User: Which surface of the target, a bacterial DUF4279 domain-containing protein, does this 68-residue minibinder cover?

Target: MSAFDPDYASCAYTHVWLRVMHESLDLDEVTNLLGVEPTSTQAAGDLATLKPGRKRRQPGWFLDSREHVSSLDSRHHVQWLLERISGRGPALAELLSRGYLVDICCRWDSSWGNGGPTMDPSQMTQLGQLGVDFWFDVYLAQDQEPEA

Starting binder: PYTRIFIRIIPSPDGIEFDIRIIFPDGRVIYLMIEFSRDGRISIEIIGVYYYDDYDDYDDFDDFDDYH

Predicted starting complex, target first:
């Protein structure tokens, strides 16, 4: 298959994270069902700069490649996540049945105004077997790619 | 300034749907829905332009980069 490129020039930043959220989040329940410790968590209202009229943050349990993968290739971040949760589709389905919001998000920031994350076919199959929604959250800078 | 693009991939028994939101720096939003049916049909719906002033959107999940 294709070689991953940790120095992908079109990318300025990327990470991939599993997000598990519920108004009445039980951290131990999520950890025990998944068999994996979170990398970070969020309590309700943790956002210090809530603007008037903005919805309060729900409590969250996160498994995030941020600070654990130093690559500009989103596929390295997906691989990190899959190494920790492959085969956990039934546990994720149980969390969904209990009313949790469960999804996976790939953040991808461009260096300039073009490009995008690359998807690996084998990883796409494994992500699909997890049975949760997948999002891309892309920030495209307005600068043009440097010439030369 | 950034243009922000959300892409939600929604599989169904009848095919696959892509919900795409493009949010421009001035707050304008283009919403596209693309559906690929199992029988090979493709449908595209462009909702048009409106301003993104929705504070109850699930894209408010904290991505933690606000602290960097």
């Amino acid at each position: 298959m294709s070689a991953f490129d940790p120095d992908y020039a079109s990318c300025a930043y990327t990470h991939v994270w599993l997000r598990v959220m519920h108004e009445s989040l039980d951290l131990d329940e999520v950890t025990n069902l998944l068999g994996v410790e979170p990398t970070s968590t969020q309590a309700a209202g943790d956002l210090a700069t809530l603007k008037p009229g903005r919805k309060r943050r729900q409590p969250g349990w996160f498994l995030d490649s941020r600070e654990h993968v130093s690559s500009l290739d989103s596929r390295h971040h997906v691989q990190w996540l899959l190494e920790r949760i492959s085969g956990r589709g039934p546990a994720l389905a149980e969390l969904l049945s209990r009313g949790y919001l469960v999804d996976i998000c790939c953040r991808w920031d461009s260096s300039w105004g073009n490009g995008g994350p690359t998807m690996d076919p084998s990883q796409m199959t494994q992500l699909g077997q997890l049975g949760v929604d997948f999002w891309f959250d892309v920030y495209l800078a307005q600068d043009q790619e440097p010439e030369a | 300034p950034y243009t922000r693009i959300f892409i939600r991939i929604i599989p169904s028994p009848d095919g696959i749907e892509f919900d795409i939101r493009i949010i421009f720096p001035d707050g304008r939003v283009i919403y596209l829905m693309i559906e690929f049916s199992r029988d090979g049909r493709i449908s595209i719906e462009i909702i048009g332009v409106y301003y993104y002033d929705d504070y109850d959107d699930y894209d408010d999940f904290d991505d933690f980069d606000d602290y960097h």

Reply: It covers an exposed strand and its flanks, roughly target D133 to Q142. The binder's first strand pairs with it through backbone hydrogen bonds, while binder R4 and R8 form salt bridges with target D137 and D133. An acidic tail reaches target R54 and R57. All structures and changes in binding here are computed, not measured.

User: Binder F64, in the tail, has no stable target contact. Is binding diminished in the F64H variant?

Reply: No, predicted binding is undiminished. The binder shifts and histidine only grazes target A48 and R57, apparently adding little. The starting sequence remains the working design.

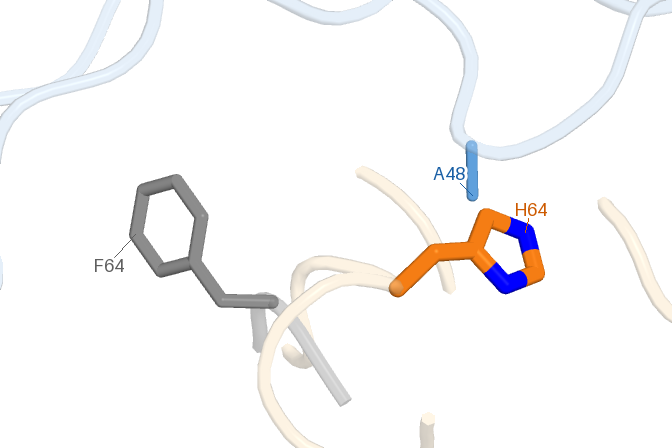
F64H near target A48, with the old binder overlaid on the new pose, the old side chain gray, the new one orange and target residues blue. These views use one predicted model apiece and draw its polar contacts as dashes; some don't hold up in repeat predictions, and the text doesn't count them.

User: Binder D63 only brushes target R57. Does the variant combining D63N with F64L lose affinity?

Reply: No, modelled affinity is preserved. The pose moves, and neither new residue holds on to the target, which may explain the indifference. Neither edit is kept.

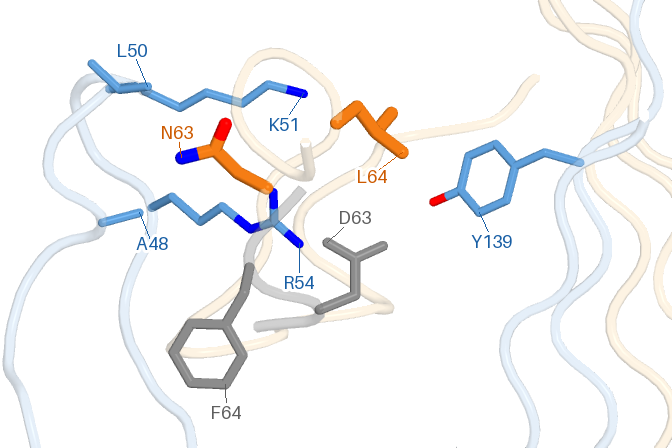
D63N and F64L, with the old binder overlaid on the new pose and target A48, L50, K51 and R54 shown.

User: Binder P11, in the first strand, makes no lasting contact. Explain whether the P11F variant gains or loses affinity.

Reply: It gains a great deal of predicted affinity and becomes the working design. Phenylalanine rests against target helix residues M124, L127 and G128. As the binder resettles, its I9 reaches target M124 and its Y67 gains a backbone hydrogen bond with target R66. The ring probably buries a hydrophobic patch that proline leaves uncovered.

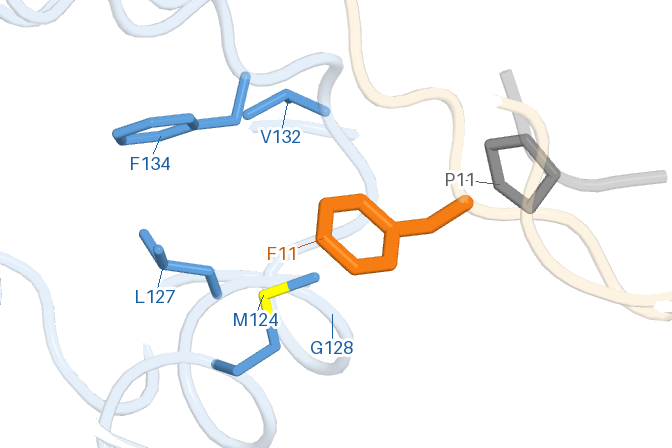
P11F beside target M124, L127 and G128.

User: Binder R8 pairs with target D133 and lies against W135. Would one anticipate the R8I variant to bind less well?

Reply: Yes, much weaker binding is predicted. Isoleucine still meets target W135, but the salt bridge disappears, and binder I9 and F11 both lose target M124. The charge pair seems to secure this end of the strand.

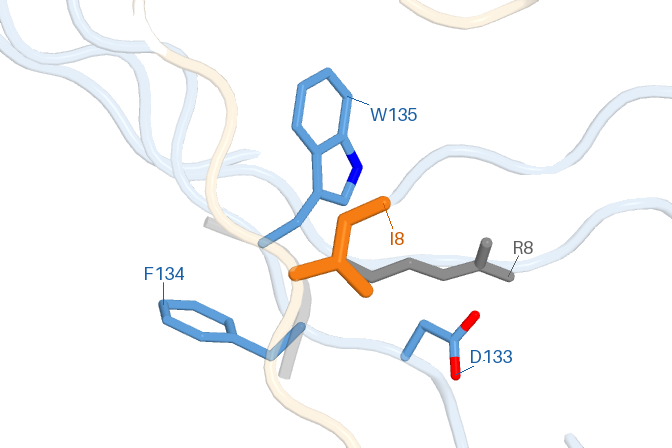
R8I beside target D133, F134 and W135.

User: Binder F11 covers target M124, L127 and G128. Would swapping the working design for the F11L variant improve our hit?

Reply: No, it is a large predicted setback. Leucine merely skims target G128, and binder I9 loses target M124. Hydrophobicity alone appears insufficient without the ring's reach and breadth, so F11 stays.

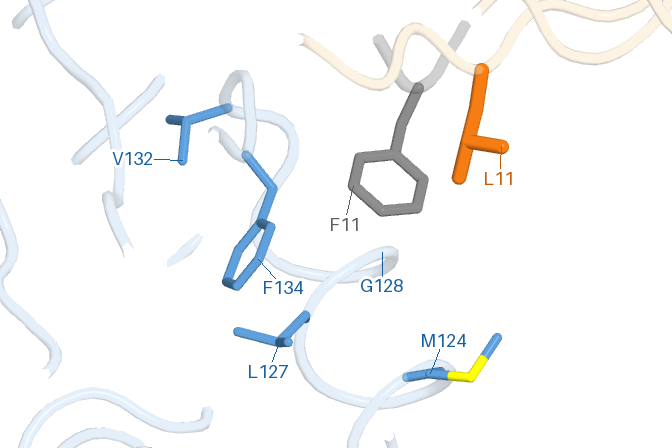
F11L with target M124, L127 and G128.

User: Binder F61 leans on target R19 and W135. Is the F61L variant a tighter or a looser binder?

Reply: Neither; computed affinity matches the working design, which is retained. Leucine finds no regular partner, and binder Y67 loses its bond to target R66, suggesting these tail contacts contribute little in this pose.

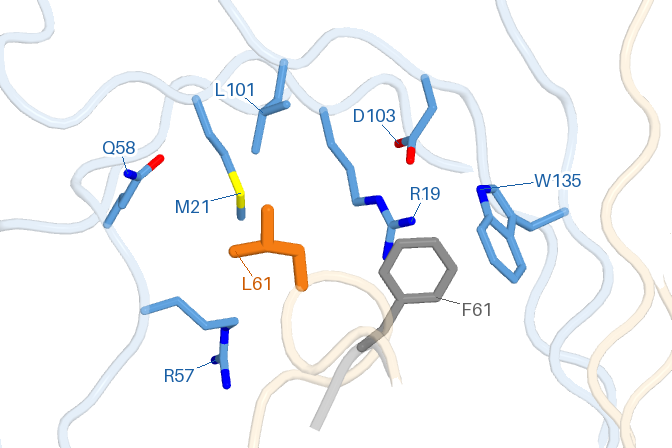
F61L with target R19, M21 and W135.

User: Binder F6 sits against target W135 and D137. Is binding diminished in the F6L variant?

Reply: No, predicted binding is enhanced, and F6L joins the working design. Leucine touches the same two residues, and binder R8 now also nestles against target D133, although binder P25 loses its packing with target Q142 and binder Y67 its bond to target R66. A smaller hydrophobic side chain may let the strands fit more comfortably.

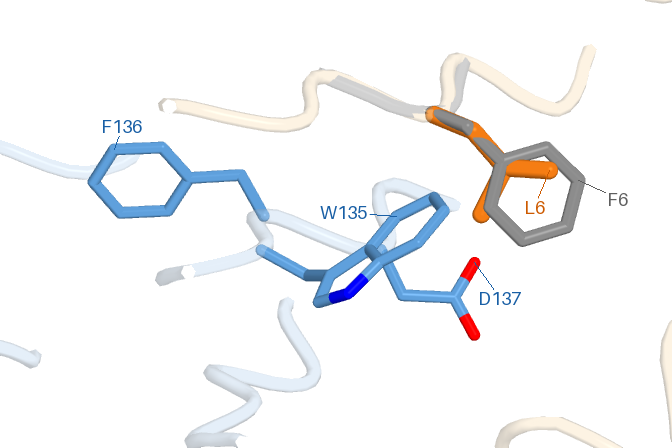
F6L beside target W135, F136 and D137.

User: Binder I9 contacts target M124, F134 and F136. Does the I9V variant lose affinity?

Reply: Yes, affinity is predicted to fall. Valine keeps both target phenylalanines and the backbone bond to F134 but misses M124, while binder F11 loses target M124 and L127. Removing one carbon likely loosens the whole hydrophobic cluster.

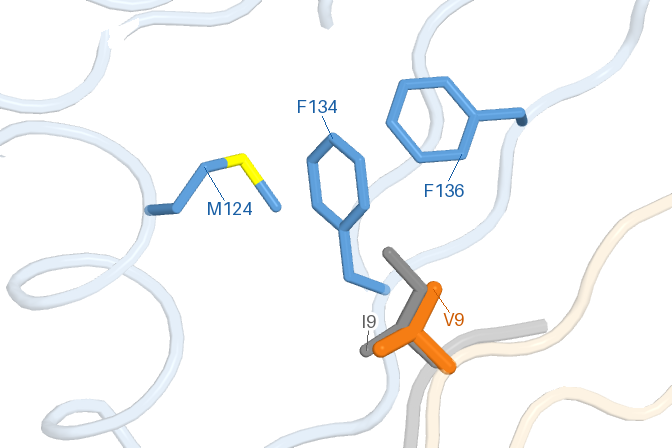
I9V with target M124, F134 and F136.

User: Binder D63 now has a backbone hydrogen bond with target R19. Explain whether the D63Y variant gains or loses affinity.

Reply: Neither; modelled affinity is conserved, and D63 stays. Tyrosine lies against target L101 instead, and binder Y67 hydrogen-bonds to target D64, perhaps an even trade.

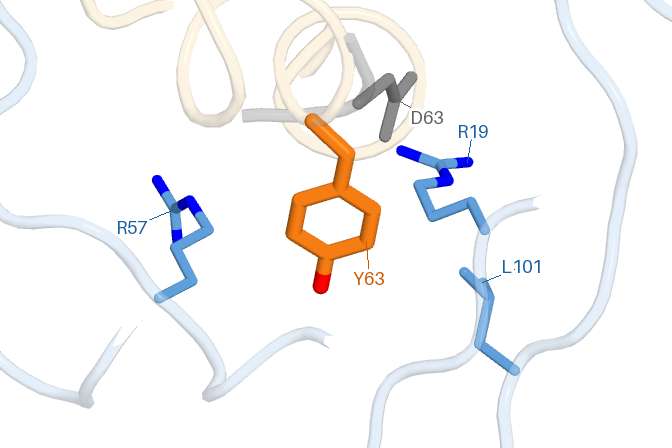
D63Y with target R19, R57 and L101.

User: Binder T3 pairs with target L140 through the backbone, and binder H68 grazes target R66. Would one anticipate weaker binding from a variant with T3I and H68Y?

Reply: No, comparable binding is expected, so neither edit is adopted. Isoleucine keeps the backbone bond and adds target Q142. Tyrosine meets target W17, R107, D137 and Y139, hydrogen-bonding to D137. The contacts do not explain why this brings no gain.

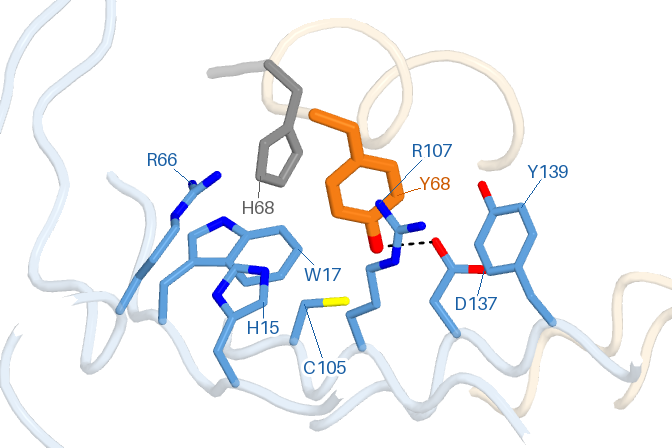
H68Y with target W17, R107, D137 and Y139.

User: Binder L6 touches target W135 and D137. Would switching to the L6Q variant improve our hit?

Reply: No, the prediction is a setback. Glutamine only brushes target F136 and D137, and binder I7 loses its packing against target F136. Position 6 seems to need nonpolar surface, best supplied here by leucine.

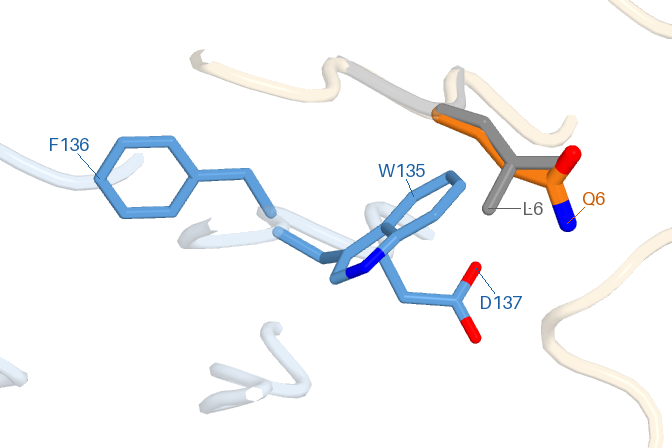
L6Q with target W135, F136 and D137.

User: Binder P25, in a loop, hardly reaches target Q142. Is the P25T variant tighter or looser?

Reply: Neither; predicted affinity matches the working design, which keeps proline. Threonine makes the same glancing contact, so the position looks peripheral.

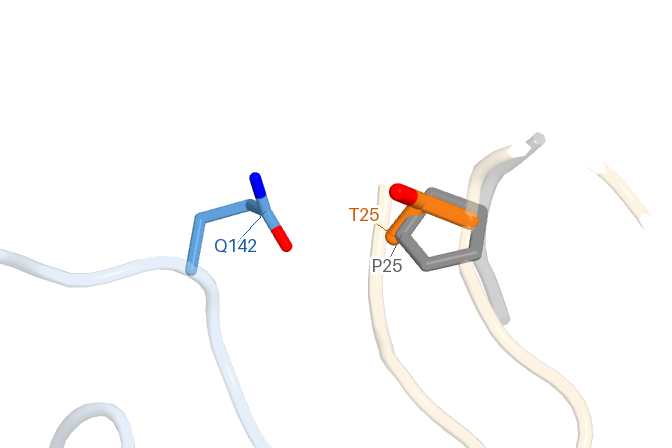
P25T near target Q142.

User: Binder Y55 touches target K51, while binder Y67 contacts target W17, F62 and R66 and has a backbone bond with Q42. Is binding diminished in the variant with Y55Q and Y67K?

Reply: No, computed binding is undiminished, though neither edit is kept. Glutamine has no stable partner, and lysine sits against target R66 despite their like charges. The binder shifts, possibly compensating: its F61 gains target W17, and its F64 gains target F62 and D64.

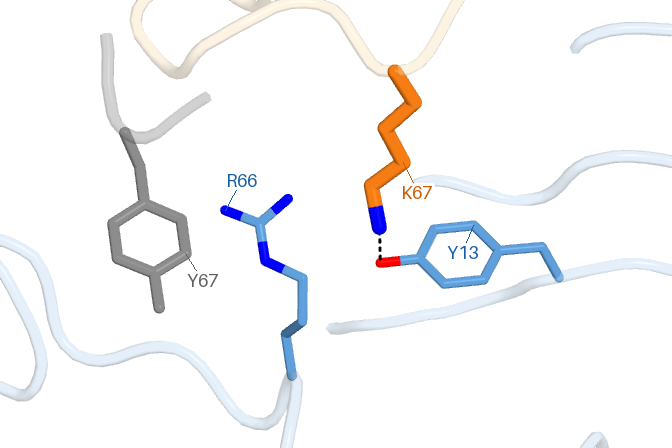
Y67K with target Y13 and R66, the old binder overlaid on the new pose.

User: Binder D57 skims target G53, and binder F64 now rests on target C105 and W135. Does the variant with D57E and F64P lose affinity?

Reply: No, it gains predicted affinity, and both edits enter the working design. Glutamate makes no lasting contact, while proline meets target W17, F62 and D64 in a shifted pose. Binder D59 gains a salt bridge with target R19, and binder F61 gains packing and a backbone bond with target W17, though binder L6 loses target W135. Proline may stiffen the tail usefully, but neither edit is tested alone.

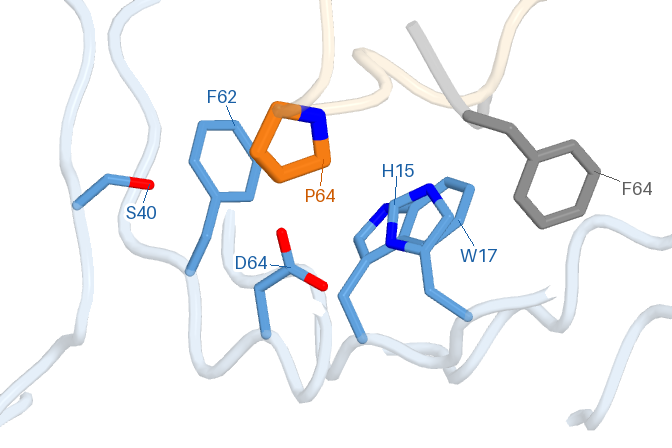
F64P with target W17, F62 and D64, the old binder overlaid on the new pose.

User: Binder I9 still sits among target M124, F134 and F136. Would one anticipate the I9W variant to bind less well?

Reply: Yes, far weaker binding is expected. Tryptophan keeps those partners and adds target M119, but binder F11 loses target M124, and binder D59 and D62 lose interactions with target R19. With valine also unfavorable, the site appears sensitive to size in both directions.

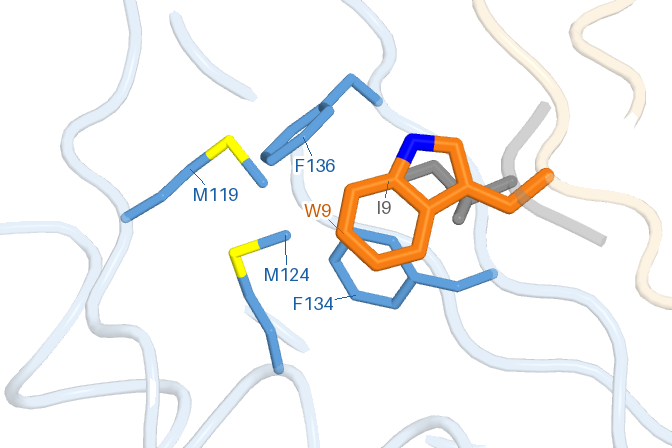
I9W with target M119, M124, F134 and F136.

User: Binder Y2 lies against target Y139. Would taking the Y2Q variant improve our hit?

Reply: No, it is predicted to be a lateral change, and Y2 stays. Glutamine also lies against target Y139, so a ring seems unnecessary. Gains elsewhere with target L140 and Q42 may offset losses with Q142 and T49.

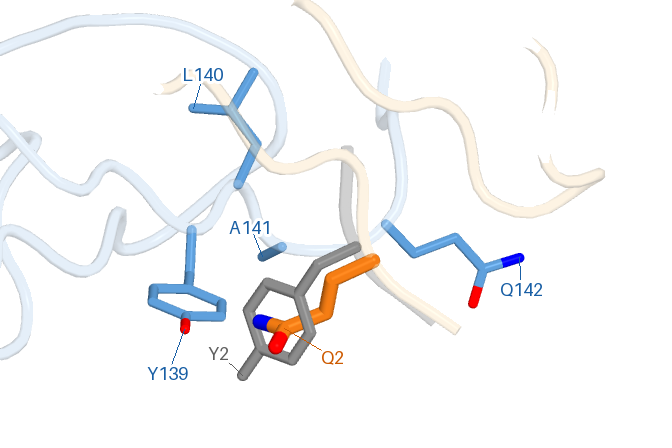
Y2Q with target Y139, L140 and Q142.

User: Binder T3 bonds to the backbone of target L140; binder R4 forms a salt bridge with target D137 and both packs against and hydrogen-bonds to Y139. Is the variant with T3W and R4V tighter or looser?

Reply: Much looser, by prediction. Tryptophan keeps the backbone bond and leans on target L140, while valine retains only the packing with target Y139. Binder P1, F11 and D59 also lose interactions with target Q142, M124 and R19, respectively. Losing arginine's polar bonds is a plausible cause, but tryptophan's bulk could contribute.

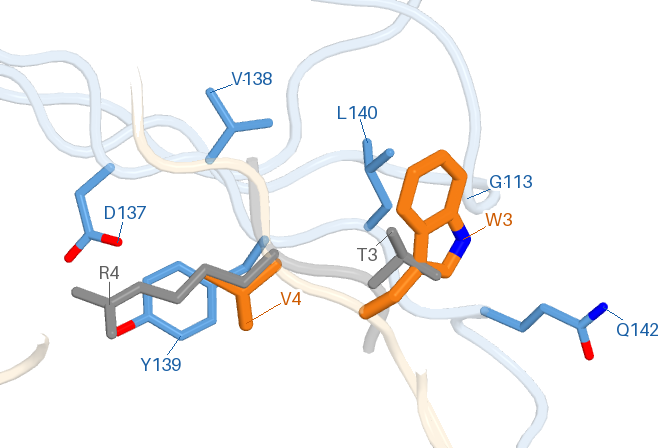
T3W and R4V with target D137, Y139 and L140.

User: Binder D66 hydrogen-bonds to target T49, touches L50 and forms a salt bridge with R56. Is binding diminished in the D66M variant?

Reply: Yes, modelled binding is diminished. Methionine finds no stable contact, binder F61 loses its backbone bond with target W17, and binder D62 parts from target R19. Aspartate probably helps fasten the tail to this basic target loop.

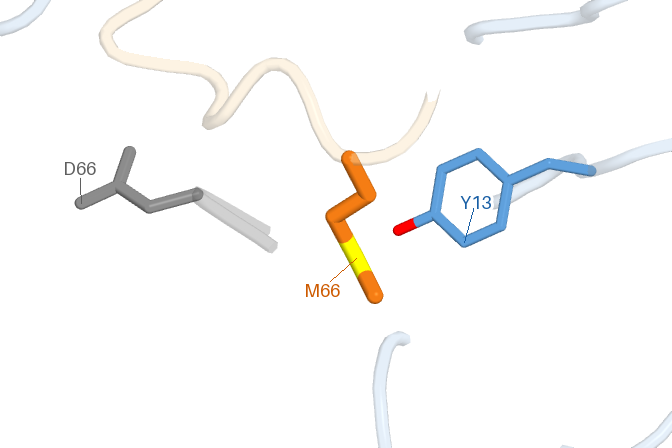
D66M with target Y13, the old binder overlaid on the new pose.

User: Which design ranks best overall?

Reply: The one carrying F6L, P11F, D57E and F64P, which is predicted to bind far better than the start, with a confidently modelled interface.

Its sequence: PYTRILIRIIFSPDGIEFDIRIIFPDGRVIYLMIEFSRDGRISIEIIGVYYYDDYDEYDDFDDPDDYH

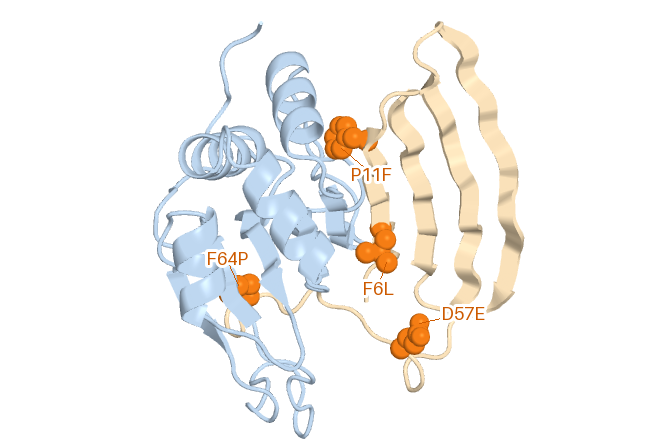
The whole final complex, with the target pale blue, the binder pale orange and side chains that differ from the start as orange spheres.

User: What does this target want from a binder?

Reply: The predictions favor a strand whose positions 3, 5, 7 and 9 pair with the backbone of target L140, V138, F136 and F134. Its hydrophobic side chains need the right size: leucine at 6, isoleucine at 9, and phenylalanine at 11 against the target helix at M124, L127 and G128. Arginine is favored at 8, opposite target D133, and probably at 4, opposite target D137.

In the tail, they favor aspartate at 66 near target T49 and R56, and the E57 and P64 combination, with proline beside target W17. Many other tail and loop edits make little predicted difference, even when they add contacts. They argue against a polar glutamine at 6, a smaller or much bulkier residue at 9, giving up the ring at 11, and replacing the charges at 8, 66 and probably 4 with hydrophobic side chains.